A cysteine sits just past the end of a helix, flanked by a leucine and a tryptophan, on the surface of a RimI-like ribosomal protein S18 acetylase from Pseudomonadota. This enzyme is our target, and the binder is a 66-residue miniprotein. All structures and outcomes here are computed, and none has been measured.

The target's sequence is MQDIAVIEADKRHSIEVAGLVSRLLIELEPGAEADIKKLELQALTESLLNSGKIWAFLARSNGSNVGVLTLHECAAIYAGGVFGEISELYVAPEVRSLKVGQQLIEAAMEKARALCWKRLEVGTPPENESPRTLRFYKSLGFVATGVRMKYVL

The binder starts as MIQVYFRVTADDEVFYYAFRVKDDKAAKRLTEYLKDRLGKDSKVESSLNAKDVEYKGNGAVFEWNR

Predicted starting complex, target first:
Amino acid sequence: MQDIAVIEADKRHSIEVAGLVSRLLIELEPGAEADIKKLELQALTESLLNSGKIWAFLARSNGSNVGVLTLHECAAIYAGGVFGEISELYVAPEVRSLKVGQQLIEAAMEKARALCWKRLEVGTPPENESPRTLRFYKSLGFVATGVRMKYVL
Amino acid sequence: MIQVYFRVTADDEVFYYAFRVKDDKAAKRLTEYLKDRLGKDSKVESSLNAKDVEYKGNGAVFEWNR
């Protein structure tokens, strides 16, 4: 049986956080691997963690980092002010189970409660590409609110 | 880095949180941050000394780098 521990990362964990986020990005878009590796994500991650612009949790199994969740603060009038958003959630395929992802989300929820946020949001990939992802979040109590759109500037 | 301890009373329940912060000014900013989100029937007590708030938390310590 696998022992999973979740810790909150700080800037000293930036290599591990960036590494798992890179694996997520490549999994979502395999043809972009070379471009993703050029992005210098470790330095970006360190800067974001050090400034408090994001928070991150790492799931660890047998001394290895096998999952990551990143979290940030948002503000919106419709949400009653300040709330939180999960930016990335990734679990390595070799330990992929609902338990690891759930444990990461539970850690994020505990922090959200400690920060007195009344709302936690997550963006998902397009619905036709990830029906399993939608089912996962719904099973944890998330409610779909619509599609996410982007415009590249 | 220092730890600040919170006792939050909301809806007749008491919650305990601990945060790792840069200094006592950051601890004060975090205290005001929490007060701003809670309703009028909630109470936020904070201290750098766990005994001052009778801290009974579960050992989790959250990061606050602001």

That cysteine is the target's C116. The binder's first helix lies against it and the neighboring L115, while the binder's fourth strand and tail run past the target's K111, W55 and E73. Each design is compared with the incumbent, the best one so far, beginning with this starting sequence.

Would you agree that L34Q makes a better binder? The prediction agrees. The leucine, in the binder's first helix, rests against the target's L115 and C116. Glutamine keeps those contacts and adds a hydrogen bond to the backbone of the target's A114. Elsewhere, the binder's Y17 gains a bond to the target's R113 backbone, and its R66 loses some contact with E73. Backbone groups at a helix end often lack partners, which may be why an amide helps. L34Q is carried forward.

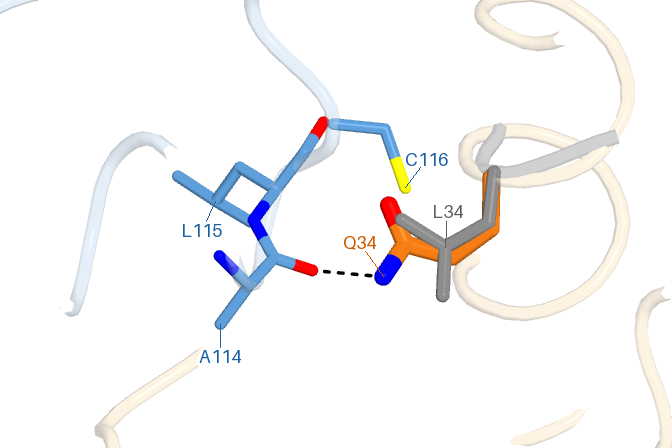
L34Q beside the target's A114, L115 and C116, with the old side chain in gray, the new one in orange and target residues in blue. Only one of the repeated predictions is pictured each time, with dashes for its possible hydrogen bonds; the description keeps to bonds found in a majority of the models.

How do F19H and N58Y together compare with the incumbent? They probably fall far short, and the model cannot place the binder reliably. In the incumbent, F19 on the second strand covers the target's A114 and L115, and N58, in a loop, hydrogen-bonds to the target's E110. A more polar ring on the nonpolar patch or a bulky one in the loop could be responsible.

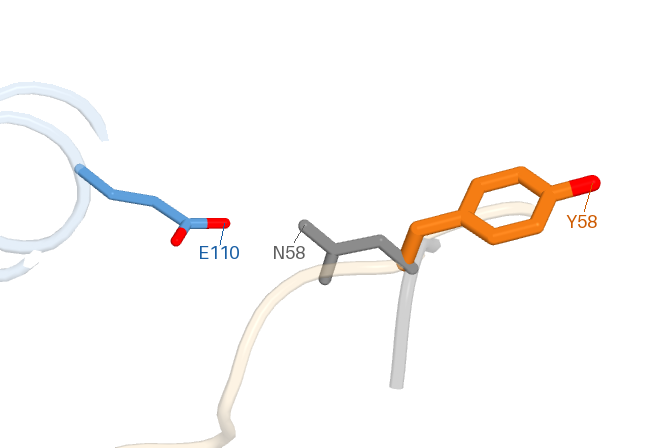
N58Y near the target's E110, with the variant laid onto the earlier pose.

After F19I and A60H, does the binder hold the target more or less avidly? Far less avidly, the model suggests. The binder settles into a different pose, where I19 has left the target's A114 and L115 and only grazes its I15. Loop residue 60, which as alanine brushed the target's E110, now meets its G19, S22, I26 and E33, with a backbone hydrogen bond to G19. These new contacts apparently do not make up for the original ones.

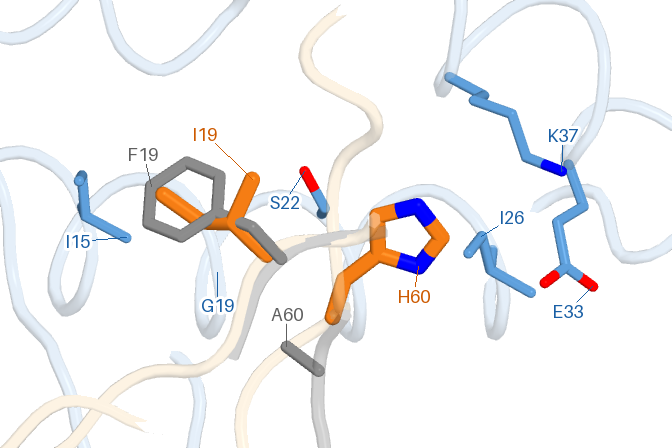
A60H and F19I with the target's I15, G19, S22, I26, E33 and K37, the old binder laid onto the new pose.

Do Q34E and R66L strengthen or weaken the complex? They are predicted to weaken it. The pose changes, leaving E34 just skimming the target's I15 and L66 without a lasting partner. Glutamate cannot donate the hydrogen bond that glutamine gave to the target's A114. Leucine cannot replace the terminal arginine's salt bridge to the target's E73 or its bond to the G52 backbone. Either loss could matter.

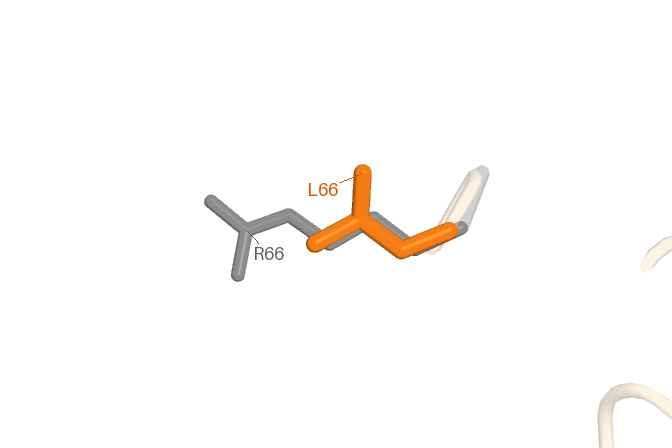
R66L, with the old binder laid onto the new pose and no target residue near enough to draw.

Does pairing F19H with Q34N loosen or tighten the association? It loosens it greatly in the prediction, and no dependable pose emerges. Asparagine keeps glutamine's amide but is a carbon shorter, so it may not reach the target's A114 backbone. Since F19H again alters the ring covering the target's A114 and L115, we cannot blame the shorter amide alone.

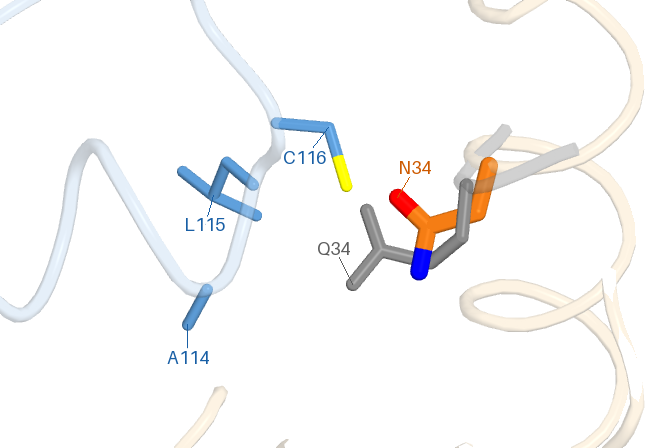
Q34N beside the target's A114, L115 and C116.

Is it fair to call the design with R37L and N58D a better binder? No, it is predicted to be much worse, with its placement uncertain. The incumbent's R37 extends from the first helix to the target's V82 and C116, and leucine is shorter and uncharged. Aspartate at 58 would put a negative charge where asparagine bonds to the target's E110, so repulsion is another plausible cause.

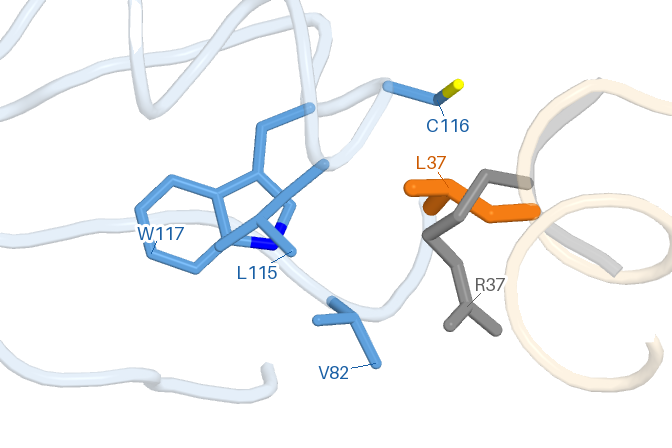
R37L near the target's V82, L115, C116 and W117, with the variant laid onto the earlier pose.

How does R66H alone measure up? It probably performs far below the incumbent, and the model finds no convincing arrangement. Arginine at the binder's tip lies against the target's G52 and W55, bonds to the G52 backbone and pairs with E73. Histidine is shorter and mostly neutral, so this single swap suggests that reach and positive charge matter here.

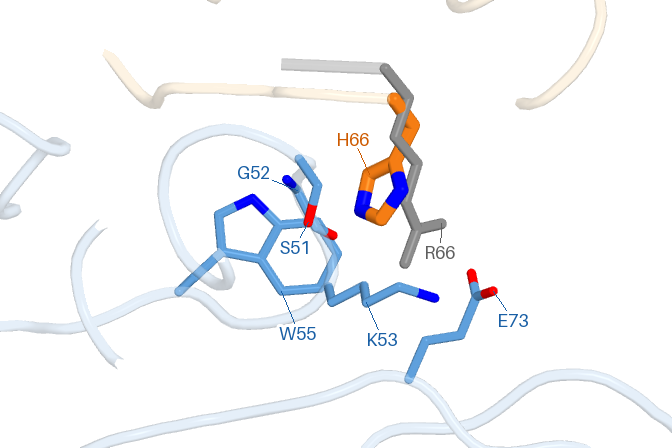
R66H near the target's S51, G52, K53, W55 and E73, with the variant laid onto the earlier pose.

With Y17S and Q34W, is binding more or less avid? More avid, according to the model. Tryptophan, whose ring NH is also a donor, keeps the hydrogen bond to the target's A114 backbone and the contact with C116, though not with L115. Serine on the second strand gives up tyrosine's hold on the target's R113 and hardly reaches A114. Meanwhile, the binder's R37 trades its packing against C116 for bonds to the L115 and C116 backbones, and its F62 reaches the target's F57. The credit cannot be divided, and both swaps join the incumbent.

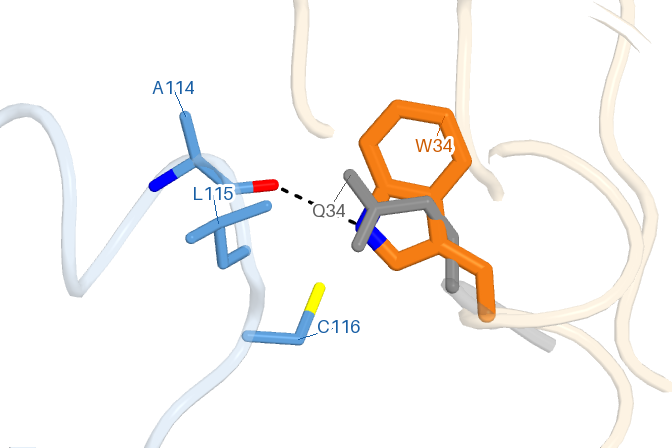
Q34W beside the target's A114, L115 and C116.

Does F62I make the complex stronger or weaker? Much weaker, by prediction, with no trustworthy pose. The phenylalanine, on the fourth strand, lies against the target's F57, E110, K111 and A114. Isoleucine is also hydrophobic, but its branched shape probably cannot cover this surface as a flat ring does.

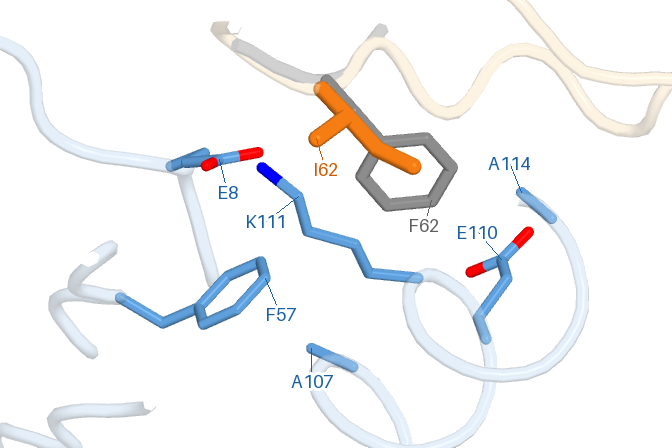
F62I near the target's E8, F57, A107, E110, K111 and A114, with the variant laid onto the earlier pose.

Does N65F weaken or strengthen the association? It is expected to weaken it sharply. Asparagine in the binder's tail hydrogen-bonds to the backbone of the target's L49. Phenylalanine cannot make that bond and leans on the target's D10 instead. Trading a polar link for a nonpolar ring beside a charged group seems a poor exchange.

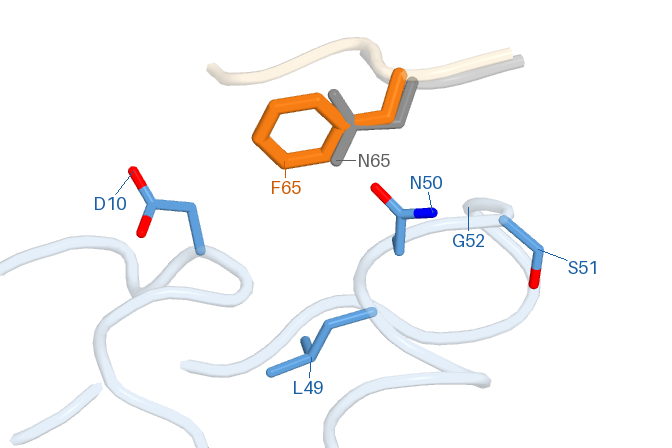
N65F with the target's D10, L49, N50, S51 and G52.

Would you accept that L38W with W64M improves the binder? The model says no, finding it far worse and its position unresolved. L38 on the first helix touches the target's C116, and W64 on the fourth strand rests against the target's W55 and L115. Tryptophan may crowd the first spot, or methionine may leave the second underfilled.

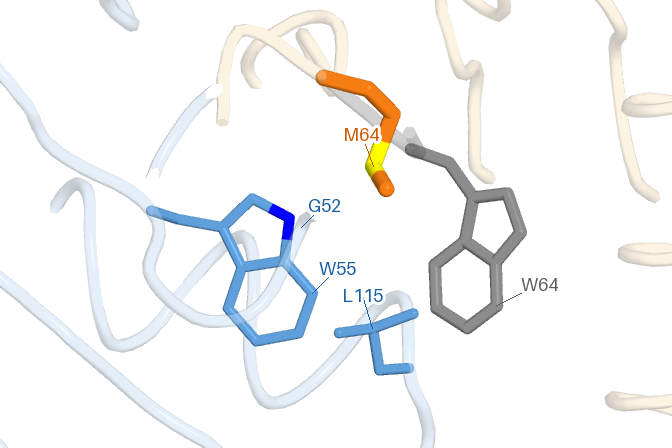
W64M near the target's G52, W55 and L115, with the variant laid onto the earlier pose.

Where do F15S and F62W stand against the incumbent? They probably outperform it. F15, on the second strand, only brushes the target's R113 and C116, and serine makes no consistent contact. W62 keeps the target's F57, E110 and K111 while losing A114. A broader ring may cover that surface better, but the contacts show no obvious gain and neither swap is tested alone. Both are carried forward.

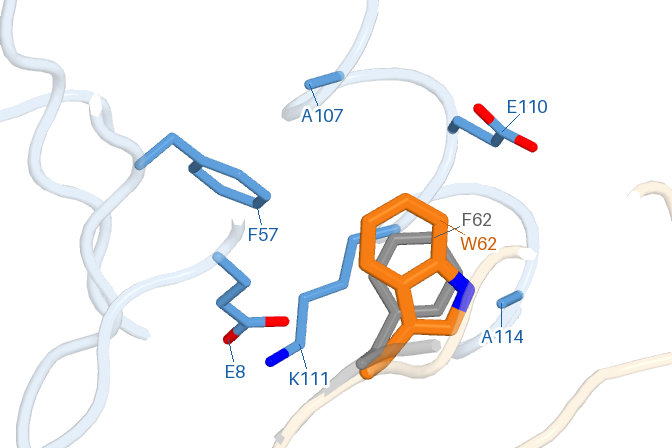
F62W with the target's E8, F57, A107, E110, K111 and A114.

After Y33W, is the target bound more or less avidly? Far less, the computation indicates, and the binder has no reliable placement. This tyrosine in the first helix lies against the target's E73 and L115 and hydrogen-bonds to E73 and W117. Its hydroxyl can both donate and accept. Tryptophan is larger and can only donate, from a different position, so it probably cannot reproduce that fit.

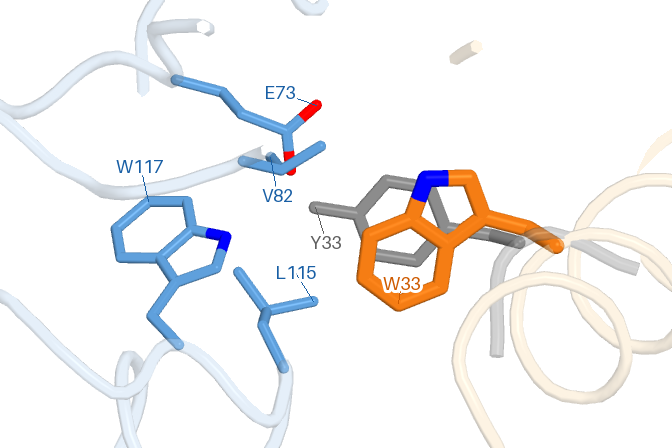
Y33W beside the target's E73, V82, L115 and W117.

Do F19I and R66V reinforce or weaken the complex? The model expects them to weaken it. The binder shifts to another pose, in which neither new residue stays in touch with the target. Gone are the ring over the target's A114 and L115 and the arginine's contacts with G52, W55 and E73. This fits the earlier losses at both positions without telling us which costs more.

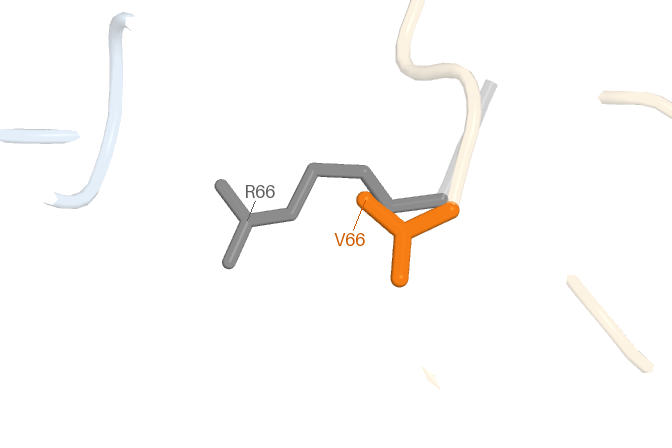
R66V, with the old binder laid onto the new pose and no target residue close enough to show.

Do Y33F and E63R loosen or strengthen the association? They loosen it greatly in the model, leaving the pose undetermined. Phenylalanine lacks the hydroxyl that bonds to the target's E73 and W117. The binder's E63, on the fourth strand, uses its backbone to bond with the target's E8, W55 and K111, and sits near the like-charged D10. Arginine might relieve that repulsion, but any benefit is hidden in this pairing.

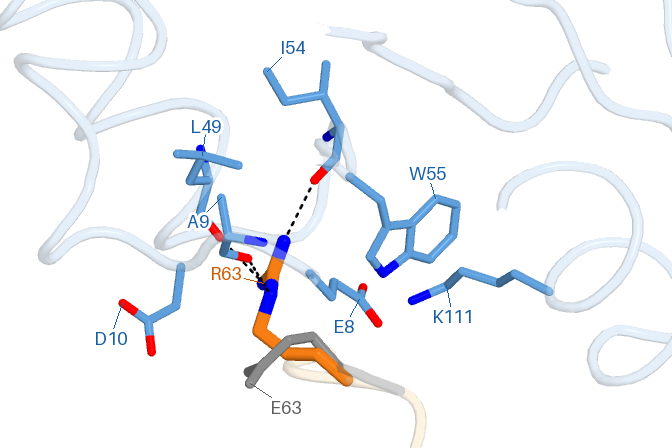
E63R near the target's E8, A9, D10, L49, I54, W55 and K111.

Would you agree that Y33F with E63D beats the incumbent? The prediction disagrees, finding it much worse and again without a dependable pose. Aspartate keeps the negative charge near the target's D10 on a shorter side chain. The missing hydroxyl at 33 is common to this design and the previous one, making it the simplest suspect, although both swaps at 63 could also do harm.

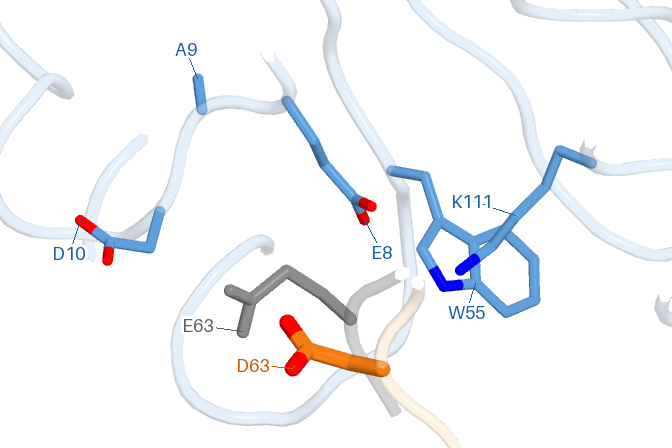
E63D near the target's E8, A9, D10, W55 and K111.

How does W62A fare against the incumbent? It probably underperforms. Without the ring against the target's F57, E110 and K111, the binder moves, and A62 ends up on the target's G19 and L20. Together with F62I, this suggests that an aromatic side chain helps anchor the original pose. The contacts do not explain why alanine's setback is milder than isoleucine's.

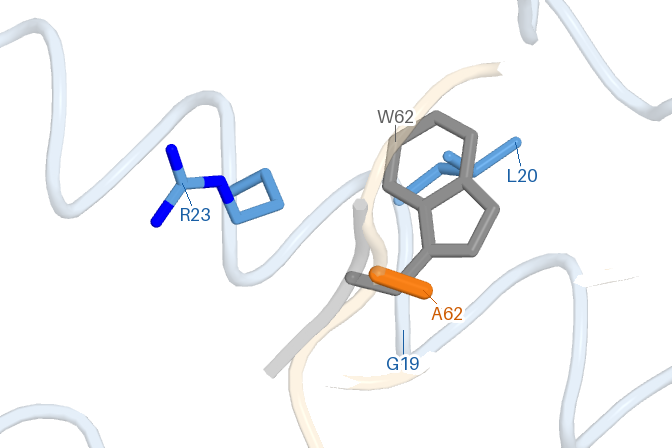
W62A with the target's G19, L20 and R23, the old binder laid onto the new pose.

With L38N and N65D, does the binder hold on more or less avidly? Much less avidly, it is predicted, and the model cannot settle on a placement. Asparagine at 38 puts a polar group where leucine meets the target's C116. Aspartate at 65 lacks the amide NH that probably supplies the bond to the target's L49 backbone. Either change could account for the decline.

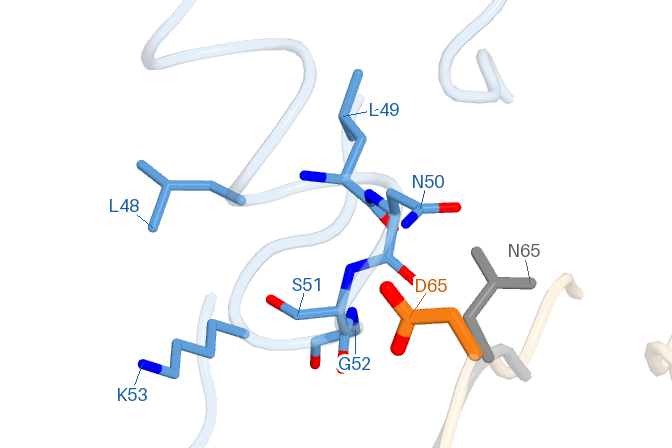
N65D near the target's L48, L49, N50, S51, G52 and K53, with the variant laid onto the earlier pose.

The best design overall carries F15S, Y17S, L34W and F62W relative to the start. It is predicted to bind far better than the starting design, and its interface is modelled with confidence.

Its sequence is MIQVYFRVTADDEVSYSAFRVKDDKAAKRLTEYWKDRLGKDSKVESSLNAKDVEYKGNGAVWEWNR

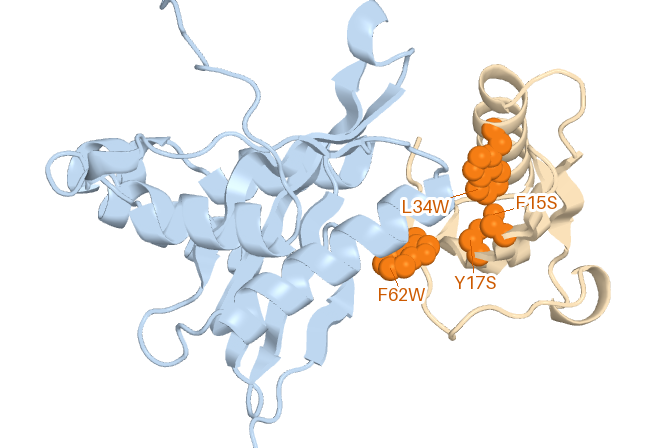
The final complex, with the target in pale blue, the binder in pale orange and the side chains that differ from the start as orange spheres.

The predictions favor a binder that covers the target's A114, L115 and C116 while offering hydrogen bonds to their backbone. At binder position 34, that means a donor with enough reach, such as glutamine or tryptophan. They also favor an aromatic ring at 62 against the target's F57 and K111, tyrosine at 33 for E73 and W117, asparagine at 65 for the L49 backbone, and arginine at 66 for E73.

The binder's F19, L38 and W64 supply nonpolar contact, and R37, N58 and the backbone of E63 supply polar links. Keeping them looks prudent, though they are only ever changed alongside another residue. Positions 15 and 17 tolerate serine in the combinations tried. The predictions argue against replacing the ring at 62 with an aliphatic side chain, and against giving up the polar contacts at 33, 65 or 66, even for a larger or more hydrophobic residue.